# Nanobody edits against an HxlR-type helix-turn-helix protein

The target is an HTH hxlR-type domain-containing protein from Bacteroidota, and the sequence used here may be a single domain of it.

Target sequence: MKDISHRSTCPVSFSLDFFGDKWTLLIVRDMILKGYTTFGDFQQSDEGIATNILTDRLKMLEKYGFVIKYPLAGKARTGYCLTEKGISLIPVVIELAIWGSDSECTEGTLNVAPKIEKGKDAYIQQLKKELTATLEAKKLLIAK

The binding site lies mainly along a helical stretch near the target's C-terminus, together with nearby loops. The binder is a 112-residue nanobody (VHH), numbered sequentially along its chain rather than by an antibody scheme.

Starting nanobody: EVQLVESGGGLVQAGGSLRLSCVASGIDDDLGLAAWYRQPPGNERDWVATIMEEEDVYADSVKGRFTVSRDNAKNTLYLQMNSLEPEDTATYYCWDLEYGIWGQGTLVTVSS

At the start, the binder's framework and CDR2 lie against target residues Q126 to A137, CDR1 covers A137, L140 and L141, and CDR3 reaches the loop around A73. All structures and binding effects here are computed, and however plausible, none has been measured. Each mutant is built on and compared with the working design, the best one up to that point.

## E53I and G100M

Once E53I and G100M are in place, the binder is predicted to bind far more loosely. Beforehand, E53 in CDR2 only grazes target L140, and G100 in CDR3 only grazes target L72. The mutant has no reliable modelled pose, and such faint original contacts do not explain the loss. Both edits are dropped.

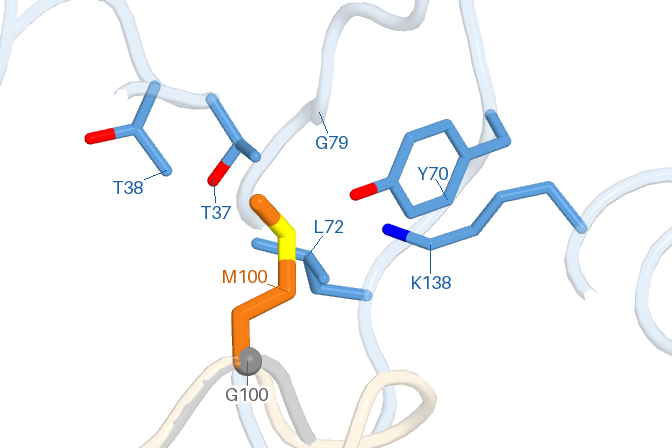
G100M, laid onto the earlier design's pose near target T37, Y70, L72 and K138, with the old side chain gray, the new one orange and target residues blue. These views use one predicted model apiece and draw its polar contacts as dashes; the text counts only contacts that most of the models share.

## L97P and Y99E

L97P with Y99E yields a binder expected to grip the target far less firmly. In the working design's CDR3, L97 rests on target A137, while Y99 lies against target A73 and G74 and makes a backbone hydrogen bond to R77. No convincing pose emerges for the mutant. Proline may distort the loop, or glutamate may replace the aromatic ring poorly, but the effects cannot be separated. Neither edit is kept.

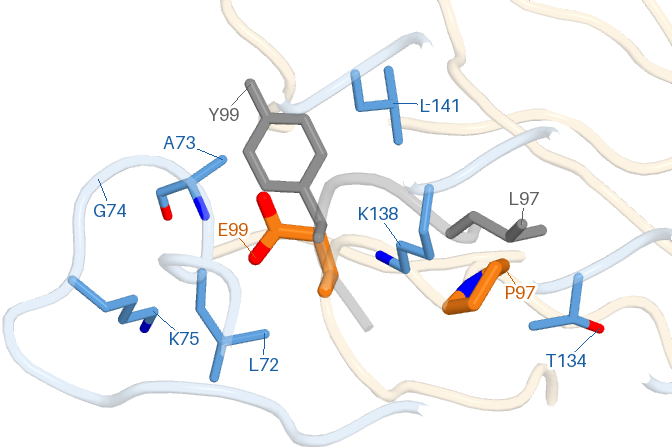
L97P and Y99E, with target L72, A73, G74, T134, K138 and L141.

## L97F

As for L97F, the binder ends up with better predicted binding. Leucine at this CDR3 position packs against target A137 alone. Phenylalanine spreads across T134, A137 and K138, and makes a backbone hydrogen bond to K138. Framework D60 also gains a hydrogen bond to target Q126. Broader nonpolar coverage of the helix plausibly helps. This mutant becomes the working design.

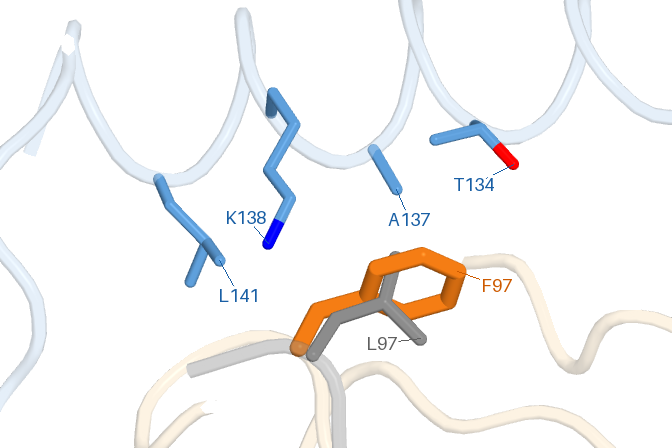
L97F, with target T134, A137, K138 and L141.

## E55K and D56I

The next mutant, E55K with D56I, is computed to bind more strongly than the working design. Neither original CDR2 residue holds a lasting contact with the target. K55 now forms a salt bridge with target E136, while I56 stays out of contact. Nearby, binder M52 extends its packing to target A133 and L140. Trading negative charge for positive near a target glutamate is a likely benefit, although neither edit is tested alone. Both are carried forward.

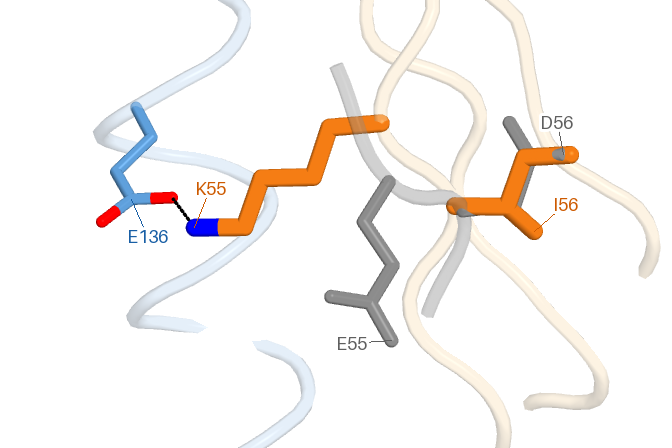
E55K and D56I, with target E136.

## T50W and V57Y

With T50W and V57Y, predicted binding worsens sharply. In CDR2, T50 sits against target A133, and V57 against K129 and A133. The mutant cannot be placed on the target with confidence. Two large aromatic side chains may crowd a spot where small ones lie close to the helix. The working design is unchanged.

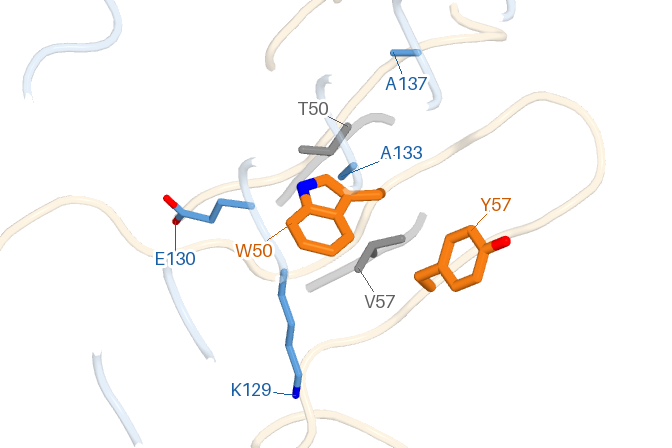
T50W and V57Y, with target K129, E130, A133 and A137.

## L33H and K55R

Once L33H and K55R are introduced, the modelled binder holds the target far more loosely. L33 in CDR1 covers the nonpolar patch of target A137, L140 and L141, and K55 pairs with target E136. The mutant has no dependable pose. Since arginine preserves the positive charge, the polar histidine on that patch is the likelier culprit, though this is an inference. Both edits are discarded.

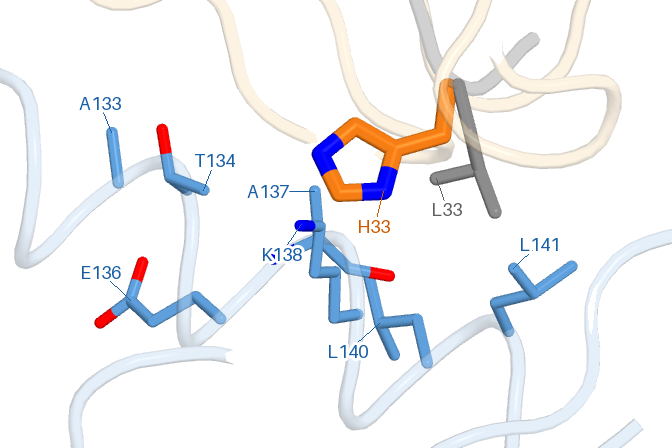
L33H, laid onto the earlier design's pose near target A137, L140 and L141.

## M52I and G100E

M52I with G100E yields a binder predicted to grip the target more firmly. In CDR2, I52 keeps methionine's contacts with target A133 and E136 but gives up A137 and L140. In CDR3, where glycine only brushed target L72, E100 hydrogen-bonds to T37 and Y70, packs against both and L72, and forms a salt bridge with K138.

The neighbouring backbone bonds shift: binder F97 gains in its hydrogen bonding to target K138, while E98 loses its bond to A73 and Y99 its bond to R77. The new carboxylate network probably outweighs these losses, but the improvement belongs to the pair. Both edits join the working design.

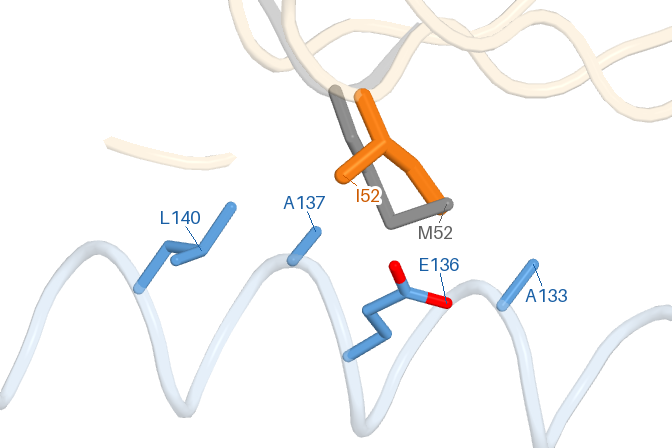
M52I, with target A133, E136, A137 and L140.

## V57I

As for V57I, the binder is expected to bind about as well as before. Both side chains pack against target K129 and A133, so the extra carbon in CDR2 appears to fit without adding anything useful. V57 stays.

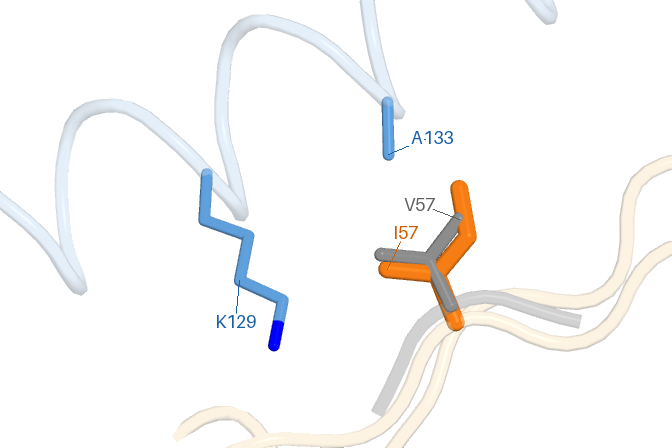
V57I, with target K129 and A133.

## I52H and E100H

The I52H and E100H mutant is predicted to bind far more weakly than the working design, and has no trustworthy pose. The edits remove isoleucine's packing on target A133 and E136, along with the carboxylate that engages T37, Y70 and K138. Histidine is more polar than isoleucine and cannot supply glutamate's negative charge, so either edit could be responsible. Neither is kept.

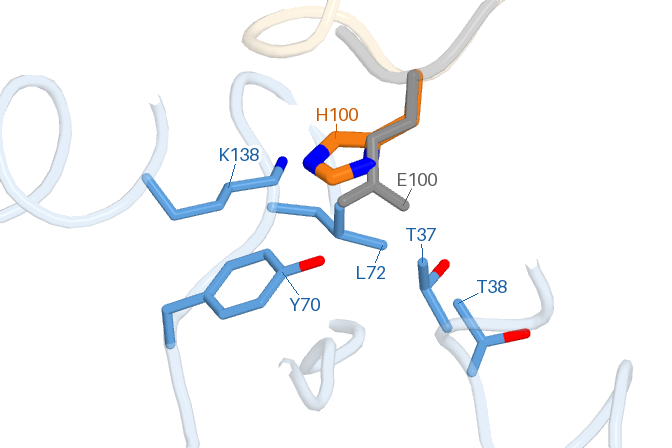
E100H, laid onto the earlier design's pose near target T37, Y70, L72 and K138.

## E53K and Y99N

With E53K and Y99N, predicted binding holds. In the working design, E53 now packs against target L140 and forms a salt bridge with K144. Lysine keeps the packing but loses the bridge. N99 makes only glancing contact with target A73, where tyrosine rested. The lost interactions seem to matter little in this design, and the edits are not carried forward.

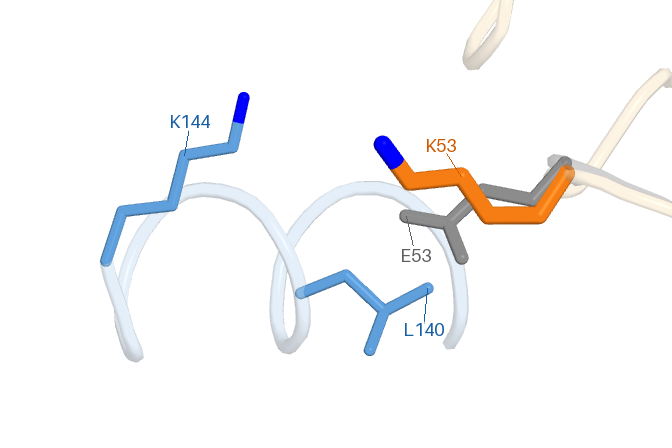
E53K, with target L140 and K144.

## Y58N and E100S

Once Y58N and E100S are made, the binder is computed to bind more loosely. N58 in CDR2 retains tyrosine's backbone hydrogen bond to target K129. S100, short and uncharged, loses glutamate's hydrogen bonds and salt bridge and only skims target Y70, L72 and K138. Framework K63 no longer sits near the like charge of target K129, but any relief is insufficient. The contacts point to position 100 as the probable cause. Both edits are dropped.

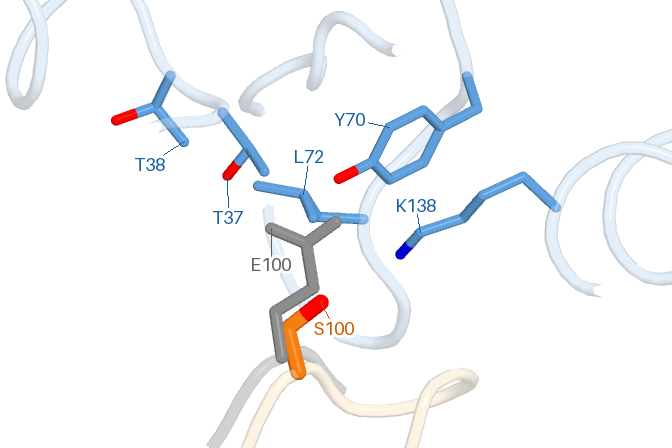
E100S, with target T37, Y70, L72 and K138.

## Y58F

Y58F yields a binder expected to grip the target about as firmly as the working design. The hydrogen bond to target K129 comes from the backbone and survives, so the tyrosine hydroxyl appears dispensable. Y58 stays.

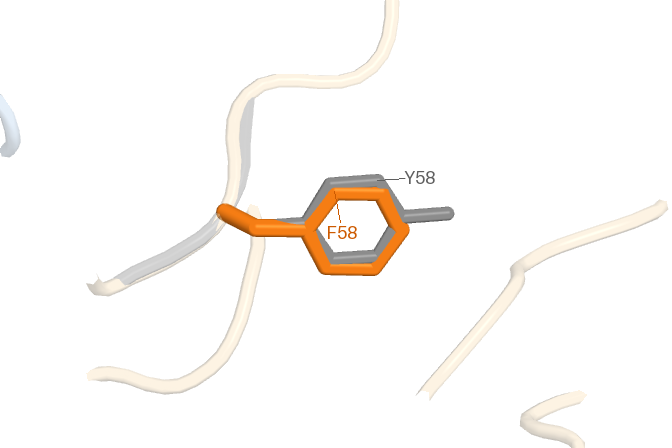
Y58F, with no target residue close enough to be drawn.

## F97I

As for F97I, the binder ends up with about the same predicted binding. Isoleucine keeps the contact with target A137 and the backbone hydrogen bond to K138, and packs against K138 in place of T134. Binder I52 picks up target A137, while L33 loses L140. An aromatic ring is apparently not required here, though the contacts do not fully explain why isoleucine matches phenylalanine when leucine fell short in an earlier design. F97 stays.

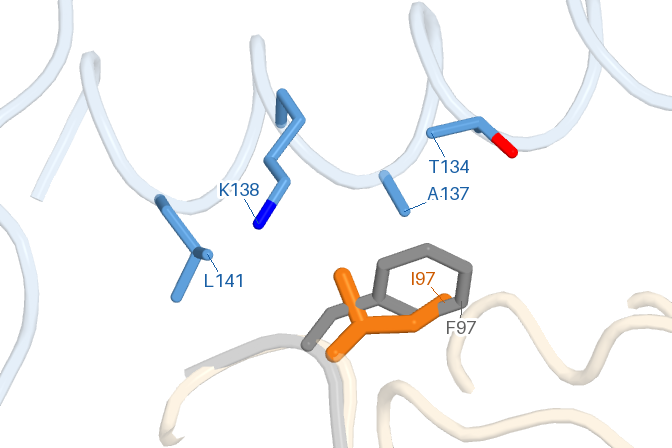
F97I, with target T134, A137, K138 and L141.

## T50W

Tested alone, T50W is predicted to bind far more weakly than the working design. Tryptophan touches more of the target than threonine, adding K129 and E130 to A133, but its neighbours suffer. Binder Y37 loses its packing on target E130, V57 loses A133, and D46 exchanges its salt bridge with K115 for a hydrogen bond to Q126. The ring probably wedges the surfaces apart, which could also account for the earlier result with V57Y. T50 stays.

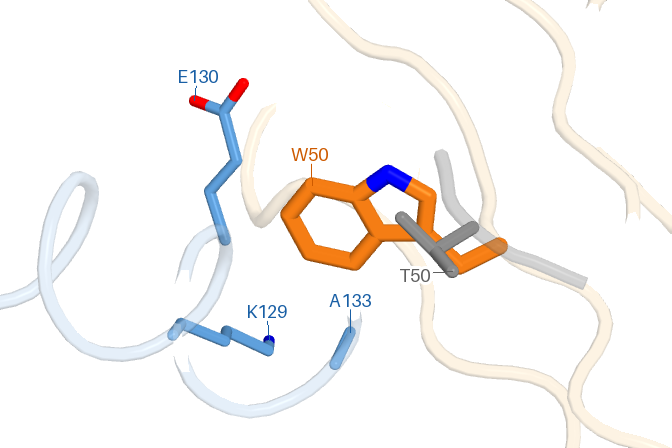
T50W, with target K129, E130 and A133.

## Y58D and E100D

With Y58D and E100D, modelled binding is about unchanged. D58 keeps the backbone hydrogen bond to target K129, and D100 reproduces glutamate's contacts with T37, Y70, L72 and K138. Binder I52 gains packing on target A137, and E98 recovers its backbone bond to A73. The carboxylate at position 100 seems to matter more than side-chain length. The working design is unchanged.

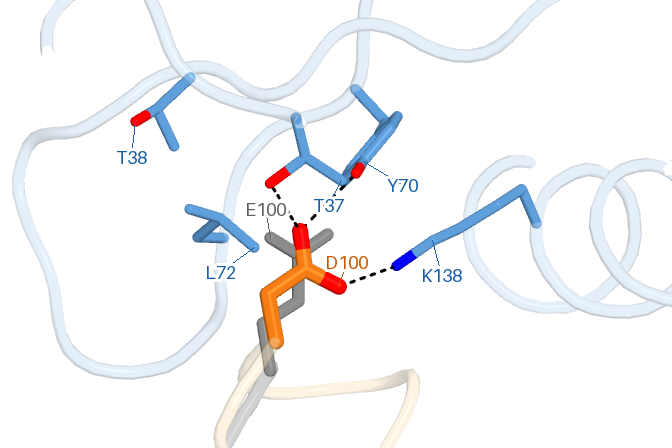
E100D, with target T37, Y70, L72 and K138.

## The best design overall

The best design carries M52I, E55K, D56I, L97F and G100E. It is predicted to bind far better than the starting nanobody, with a confidently modelled interface.

Final nanobody: EVQLVESGGGLVQAGGSLRLSCVASGIDDDLGLAAWYRQPPGNERDWVATIIEEKIVYADSVKGRFTVSRDNAKNTLYLQMNSLEPEDTATYYCWDFEYEIWGQGTLVTVSS

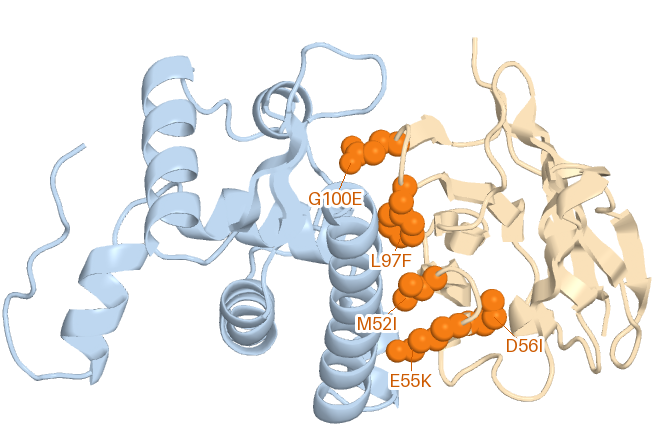
The whole final complex, with the target pale blue, the binder pale orange and side chains that differ from the start as orange spheres.

## What this target wants from a binder

The predictions favor nonpolar cover along the target helix: leucine at binder position 33, isoleucine at 52, valine or isoleucine at 57, and phenylalanine or isoleucine at 97. Position 50, facing target A133, does better with a small threonine than with tryptophan.

They also favor matched charges, with glutamate or aspartate at binder position 100 for target T37, Y70 and K138, and lysine at 55 for target E136, although both preferences come from paired edits. Framework Y37, D46, W47 and D60 engage target K115, Q126, K129 and E130, but were never varied. Binder position 58 contributes through its backbone and appears tolerant, as do 53 and 99 for lysine and asparagine.

The clearest thing to avoid is tryptophan at binder position 50. With less certainty, because each came with a second edit, the predictions also discourage histidine at 33 or 52, proline at 97, and methionine, histidine or serine at 100.